# Side-chain substitutions in a minibinder against a stress responsive alpha-beta barrel domain

A tyrosine stands out among the side chains of this site, its ring lying between two helices that offer both nonpolar and charged surface. The target was the stress responsive alpha-beta barrel domain protein of Dethiobacter alkaliphilus, and the binder was an 82-residue helical miniprotein. All structures and binding outcomes were computed, and none was measured.

Target sequence: MLKHIVLFKLKDNSGKNRSHVTDVLLGMRGKIPELTDFEVGLDVVGADYSFDVAFVARFPSRQELEGYREHPLHKEVSRYVKSLSEDYVKVDYEL

Starting binder: MSAIERELERLERIIVDESLSESERVLAFIEFRSLAYDIPKMKDPEEREEAKRLYRIFAERAGYAFPEWAQDIEEIFSAYSQ

Folding the sequences together gives this model.
């Protein structure tokens, strides 16, 4: 079981843009066979060190994580959300 | 009509419909772009060539709605088919 976490720092962190990015990330639900367990979270602290949006997913194995990474819809969603972000960081770890 | 051609038509209609929300139109555009990766993998050559033709027509129309992101649609399609 793998945990996949991506944090985005948005160029424009308005409430409207936070809702928009959330809608786009949630738009993957049900459309990528390997992606069955994920959540999107919005930061509530708002400190100088804070990122703005979290994408958190769980995968049964590295095979499913790789299938998700290579899925065209994920590639295009990722490209779009990155275009709205000034920074992003990732971590993948075993549970 | 192939399933991909039907999906291209559905998505193009959403993309150009200014009465729909920005999120709905952007999601449809993202899904539309993702289909460019699937068309070269179609098994039937005649269906594949027709899907390519329709994709290019609809991509031009979608580009009027989202000019900033439309520029690389042909790059995605061309890069994959090489």
């Amino acid at each position: 079981m793998l945990k996949h976490i991506v944090l985005f720092k948005l160029k424009d962190n308005s409430g409207k843009n936070r809702s928009h990015v959330t809608d786009v990330l949630l738009g993957m639900r049900g459309k990528i066979p390997e992606l069955t367990d994920f959540e999107v979270g919005l930061d509530v602290v708002g400190a100088d060190y804070s990122f703005d949006v979290a994408f958190v997913a769980r995968f049964p194995s590295r095979q499913e994580l790789e299938g998700y990474r290579e899925h065209p819809l994920h590639k295009e969603v990722s490209r779009y959300v990155k275009s709205l972000s000034e920074d992003y960081v990732k971590v993948d770890y075993e549970l | 009509m192939s399933a991909i051609e039907r999906e291209l038509e559905r998505l193009e209609r959403i993309i150009v419909d200014e009465s729909l929300s920005e999120s709905e139109r952007v999601l449809a555009f993202i899904e539309f772009r993702s289909l460019a990766y699937d068309i070269p993998k179609m098994k039937d050559p005649e269906e594949r060539e027709e899907a390519k033709r329709l994709y290019r027509i609809f991509a031009e129309r979608a580009g009027y709605a989202f000019p900033e992101w439309a520029q690389d649609i042909e790059e995605i399609f061309s890069a994959y088919s090489q």

The binder faced the site mainly through its second helix. Substitutions always refer to the binder, and each variant was compared with the working design, the best found up to that point.

1. S23T/S34F altered two serines: Ser23 hydrogen-bonded to target His20 and Asp23, and Ser34 lay against target Pro72 and Leu73. The variant was predicted to engage the target far less strongly than the starting design, and no reliable binding arrangement emerged. A phenyl ring may have been too bulky at position 34, although threonine could also have disturbed the hydrogen bonds.

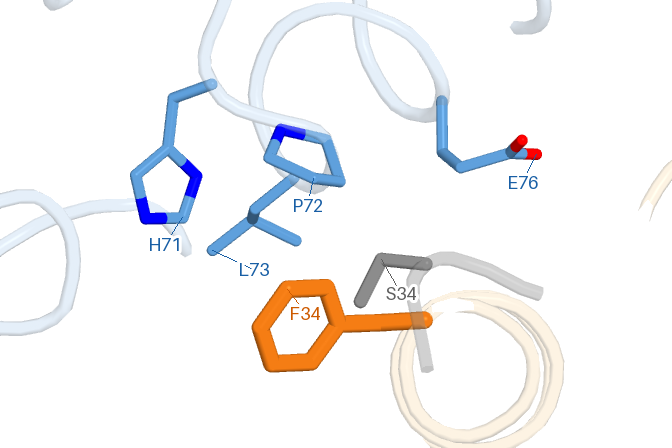
S34F is shown beside target His71, Pro72, Leu73 and Glu76, with the old side chain gray, the new one orange and target residues blue. In every panel, a dashed line is a polar contact in that particular model; some don't hold up in repeat predictions, and the text doesn't count them.

2. I30G/E31D/Y37H/D72R replaced Ile30, which rested on target Glu76, Val77 and Tyr80, and Tyr37, which met target Pro72, Lys75 and Glu76. Glu31 and Asp72 formed salt bridges with target Lys31 and Arg79, respectively. Modelled binding was much looser, and the binder's placement became uncertain. Glycine presumably removed central packing, while Arg72 would have brought a like charge toward target Arg79.

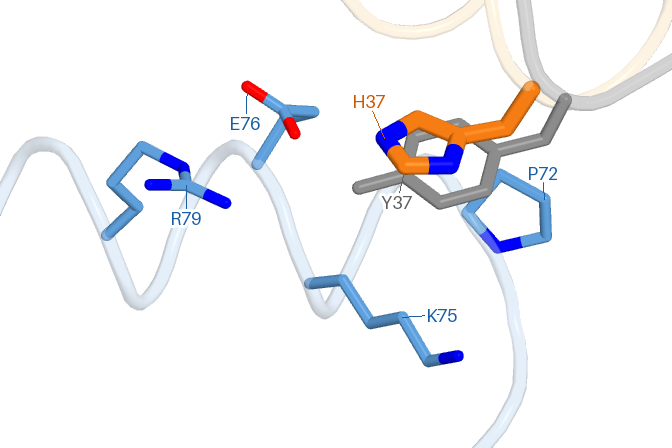
Y37H is shown near target Pro72, Lys75, Glu76 and Arg79, with the variant laid onto the earlier design's pose.

3. V26I/S34Y enlarged Val26, which touched target His20 and Tyr80, and Ser34, next to target Pro72 and Leu73. The change was predicted to hurt binding severely, leaving no dependable model of the complex. A second aromatic at position 34 again suggested crowding, though isoleucine may have contributed.

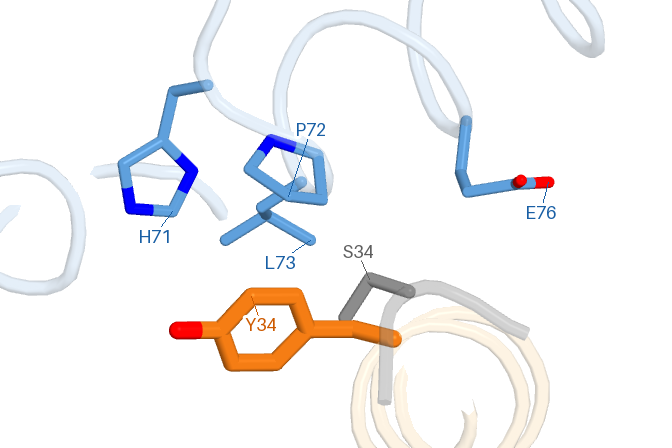
S34Y is shown with target His71, Pro72, Leu73 and Glu76.

4. S23N/R33K/W69F/I76F changed the hydrogen-bonding Ser23 along with Arg33, which paired with target Glu76 close to target Arg79. Trp69 lay on target Tyr80, and Ile76 grazed target Glu76. Relative to the working design, these substitutions weakened the computed association. Asn23 kept the hydrogen bonds, Lys33 the salt bridge and Phe69 the aromatic contact, while Phe76 settled against target Glu76. Binder Glu22 lost target His20, but contacts were gained elsewhere, so the decline had no clear explanation.

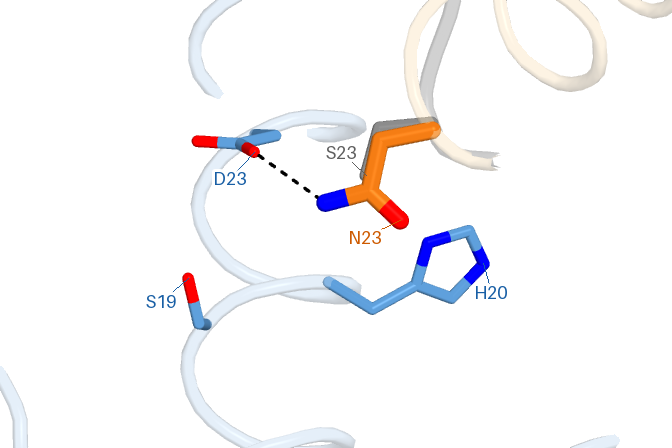
S23N is shown with target Ser19, His20 and Asp23.

5. L27M/A79E replaced Leu27, which covered target Val24 and Gly27, and Ala79, which had no stable contact. The variant was predicted to engage the target more strongly and became the working design. Met27 kept the leucine's partners and also reached target Leu73, whereas Glu79 made no lasting contact. The longer, flexible methionine probably suited the space over the target's glycine, though its effect was not isolated.

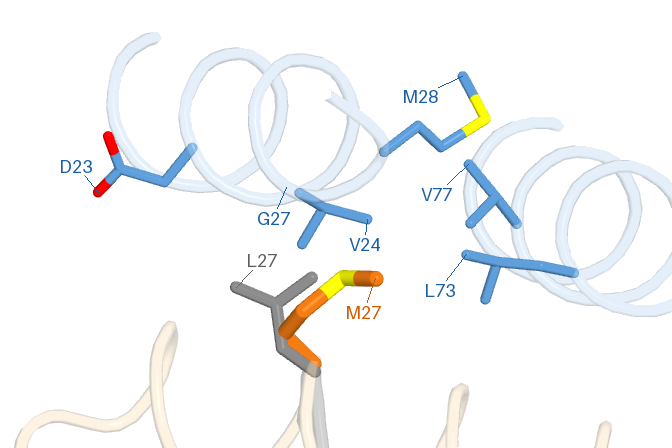
L27M is shown among target Asp23, Val24, Gly27, Met28, Leu73 and Val77.

6. E31M/P40F changed Glu31, the salt-bridge partner of target Lys31, and Pro40, which had no regular partner. Predicted binding was looser. Met31 still lay along the lysine, without the charge pairing, and Phe40 found no partner. Binder Tyr37 lost target Glu76, and binder Glu22 lost a salt bridge that the working design made with target Lys16. These polar losses may explain the decline.

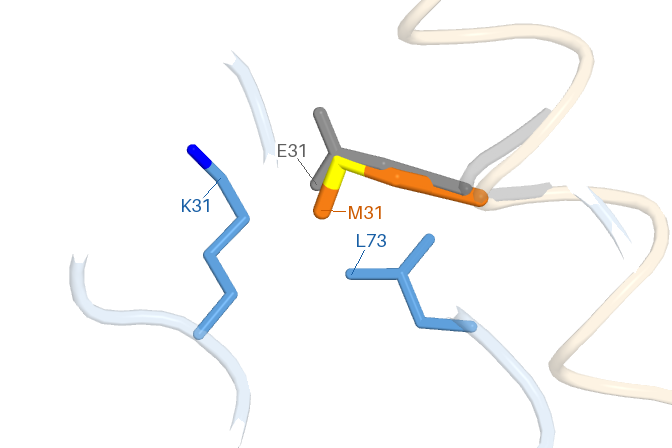
E31M is shown beside target Lys31 and Leu73.

7. E22K/M27L/I30V/D72H altered Glu22 and Asp72, paired with target Lys16 and Arg79, together with the nonpolar contacts Met27 and Ile30. The change greatly hurt modelled binding. Both salt bridges disappeared and Leu27 fell short of target Leu73, although Val30 kept the isoleucine's partners. Poorer charge matching and reduced packing probably acted together.

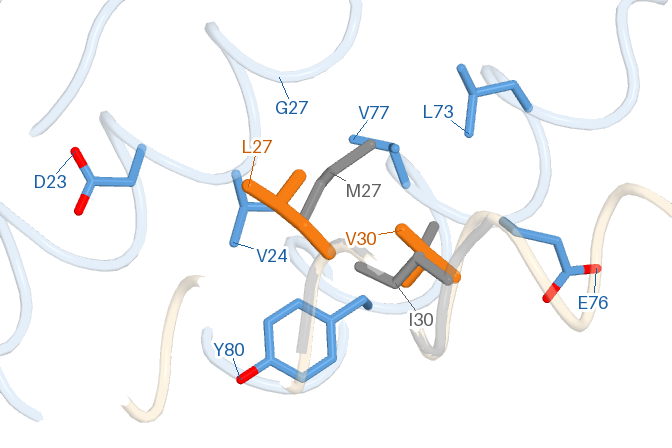
I30V and M27L are shown with target Val24, Gly27, Leu73, Glu76, Val77 and Tyr80.

8. E22N/E31Y/R33P/W69L replaced the salt-bridge partners of target Lys16, Lys31 and Glu76, as well as Trp69, which now touched target Arg79, Tyr80 and Ser83. The predicted association weakened sharply, and the binder could not be placed with confidence. Besides the removal of these charges, a proline within the main binding helix probably disrupted its backbone.

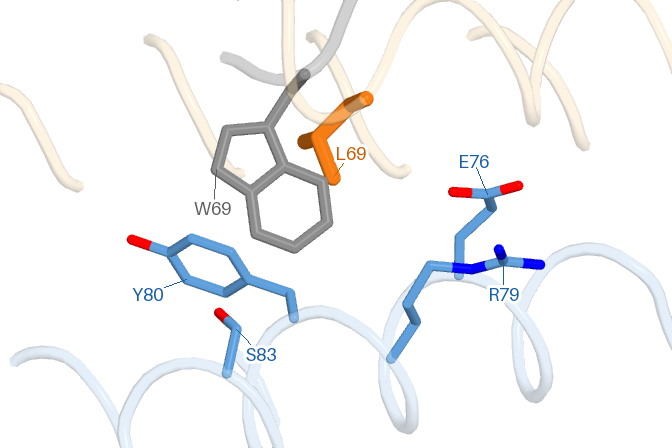
W69L is shown with target Glu76, Arg79, Tyr80 and Ser83.

9. I30R/R33N/Y37K/W69Y changed Ile30, Arg33 and Tyr37, all in contact with target Glu76, and Trp69, beside target Tyr80. The variant was predicted to engage the target far less strongly and adopted no convincing position. Arginine at position 30 would have forced a charge against target Val77 and Tyr80, a plausible cause among several.

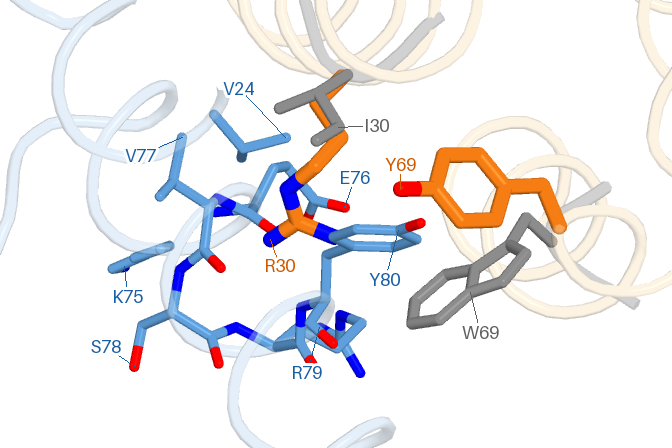
I30R and W69Y are shown near target Val24, Glu76, Val77, Arg79 and Tyr80, with the variant laid onto the earlier design's pose.

10. E31M/I76V again replaced the partner of target Lys31 and shortened Ile76, which only brushed target Glu76. Computed binding was looser. Met31 stayed against the lysine, Val76 had no persistent contact, and the bridge from binder Glu22 to target Lys16 was again lost. Nothing appeared to compensate for the missing charge pairs.

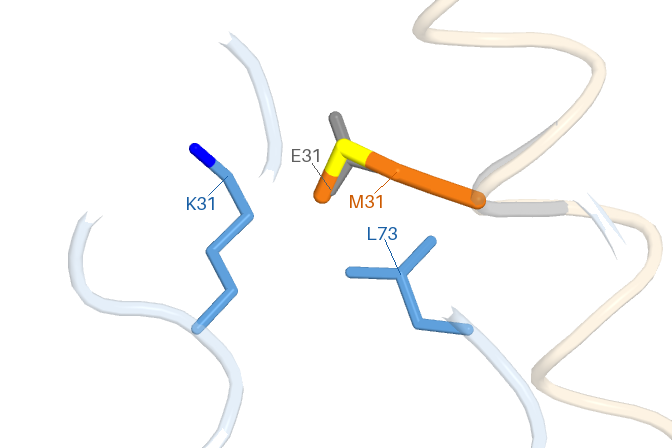
E31M is shown with target Lys31 and Leu73.

11. E31M/S34A/R61E/W69V combined the same substitution opposite target Lys31 with changes to Ser34, beside target Pro72 and Leu73, Trp69, on target Arg79, Tyr80 and Ser83, and the noncontacting Arg61. The change helped predicted binding, and all four substitutions entered the working design.

Met31 and Ala34 kept their neighbours, although the salt bridges to target Lys31 and Lys16 were lost. Neither Glu61 nor Val69 held a contact, but binder Phe29 now met target Tyr80, and binder Tyr80 hydrogen-bonded to target Lys75. Alanine, small and helix-favoring, may have suited its nonpolar surroundings, and removing tryptophan may have let the binder settle differently. Since E31M had appeared in two variants predicted to be weaker, the gain probably depended on its companions.

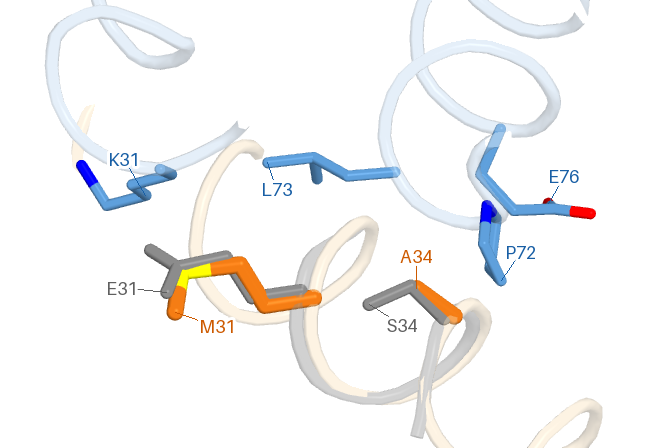
S34A and E31M are shown with target Lys31, Pro72, Leu73 and Glu76.

12. E22F/M31T/A34S/A59G replaced Glu22, against target His20, Met31, along target Lys31, Ala34, beside target Pro72 and Leu73, and the noncontacting Ala59. The modelled association weakened greatly. Phe22 and Ser34 kept their partners and binder Met27 gained target Val77, but Thr31 only skimmed target Lys31 and Leu73. The recent contacts of binder Phe29 and Tyr80 vanished. Residues less favorable to helices may have loosened the fit.

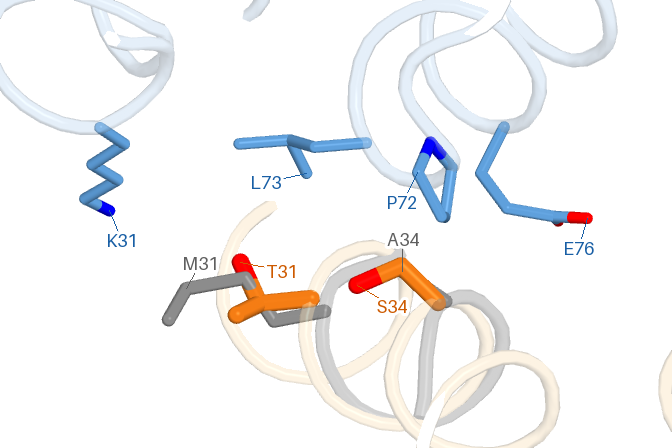
A34S and M31T are shown with target Lys31, Pro72, Leu73 and Glu76.

13. V26A/R33L changed Val26, between target His20 and Tyr80, and Arg33, paired with target Glu76. The variant was predicted to engage the target much less strongly. Ala26 no longer reached the histidine, Leu33 touched the glutamate without a salt bridge, and binder Phe29 and Tyr80 lost their contacts. Relief of the like-charge approach to target Arg79 apparently did not offset these losses.

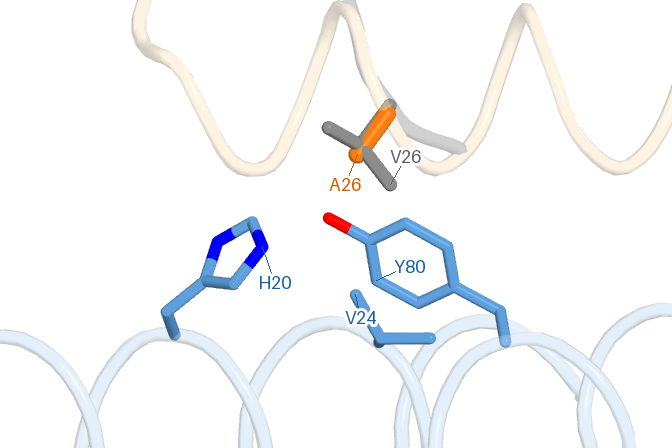
V26A is shown with target His20, Val24 and Tyr80.

14. S23W/V26A/M27L/I76L altered Ser23 and Val26, both at target His20, Met27, now on target Gly27 and Leu73, and the peripheral Ile76. Predicted binding was far looser. Trp23 touched target Asp23 but lost the serine's hydrogen bonds, Leu27 missed target Leu73, and Leu76 remained marginal. Binder Glu22 regained target Lys16, yet it left target His20, as did residues 23 and 26. Abandoning the histidine was probably costly.

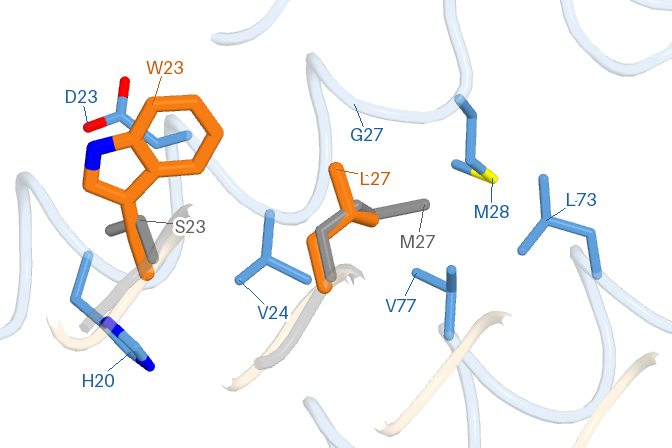
M27L and S23W are shown with target His20, Asp23, Val24, Gly27 and Leu73.

15. I39V/I73P changed two isoleucines without steady target contacts. The change hurt computed binding badly. Neither new residue engaged the target, but binder Phe29 and Tyr80 lost their contacts while binder Val69 met target Tyr80. Proline may have distorted the fourth helix, which carries the binder's Tyr80.

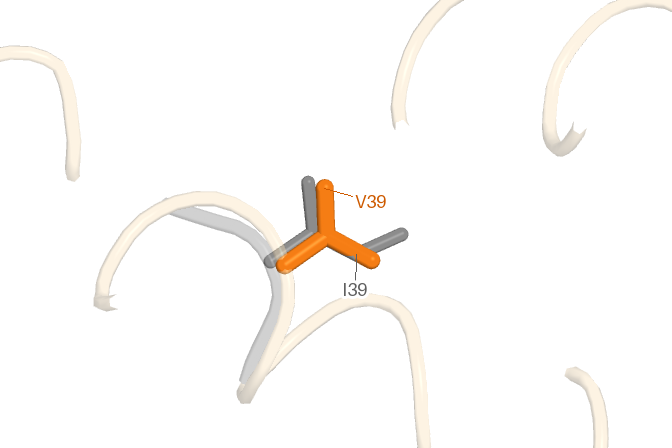
I39V is shown, with no target residue close enough to be drawn.

16. V26I/M27Q/A34N/D38G replaced Val26, on target His20 and Tyr80, Met27, on target Gly27 and Leu73, and Ala34 and Asp38, near target Pro72. The predicted association weakened greatly, and no trustworthy arrangement was found. Polar amides probably suited the surface around target Leu73 poorly, and glycine may have destabilized the helix.

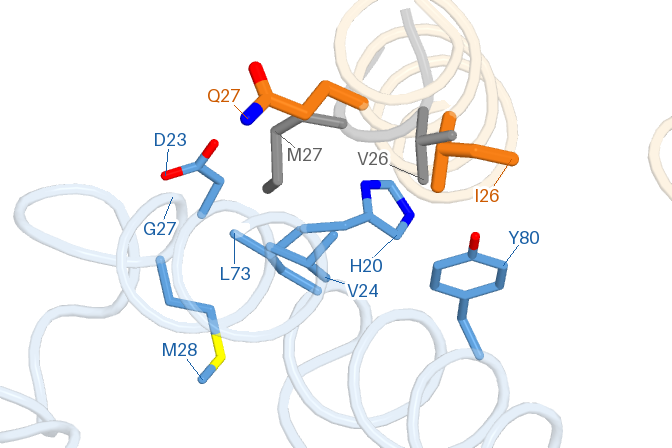
M27Q and V26I are shown with target His20, Val24, Gly27, Leu73 and Tyr80.

The best design overall was variant 11, which carried L27M/E31M/S34A/R61E/W69V/A79E. It had a confidently modelled interface and was predicted to bind better than the starting design.

Final binder: MSAIERELERLERIIVDESLSESERVMAFIMFRALAYDIPKMKDPEEREEAKRLYRIFAEEAGYAFPEVAQDIEEIFSEYSQ

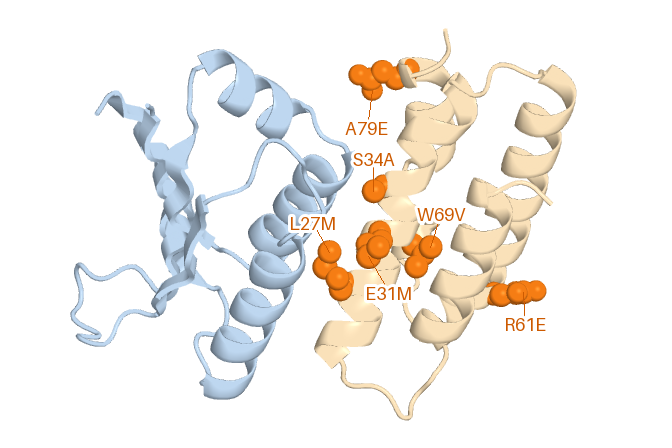
The whole final complex is shown with the target pale blue, the binder pale orange and side chains that differ from the start as orange spheres.

Because every variant combined substitutions, preferences at single positions remained inferences. The predictions favored a nonpolar core on the binder's second helix: Val26, Phe29 and Ile30 around target Tyr80, a long flexible residue at position 27 reaching target Leu73, and a small one at position 34 beside target Pro72. Around this core they favored matched polar groups, with Ser23 at target His20 and Asp23, Arg33 and Tyr37 at target Glu76, Asp72 at target Arg79, and binder Tyr80 at target Lys75. The binder's tryptophan at position 69 and its salt bridges to target Lys16 and Lys31 were dispensable in one combination. The predictions disfavored bulk at position 34, glycine or charge at position 30, loss of contact with target His20, and proline or glycine substitutions in the helices, even away from the interface.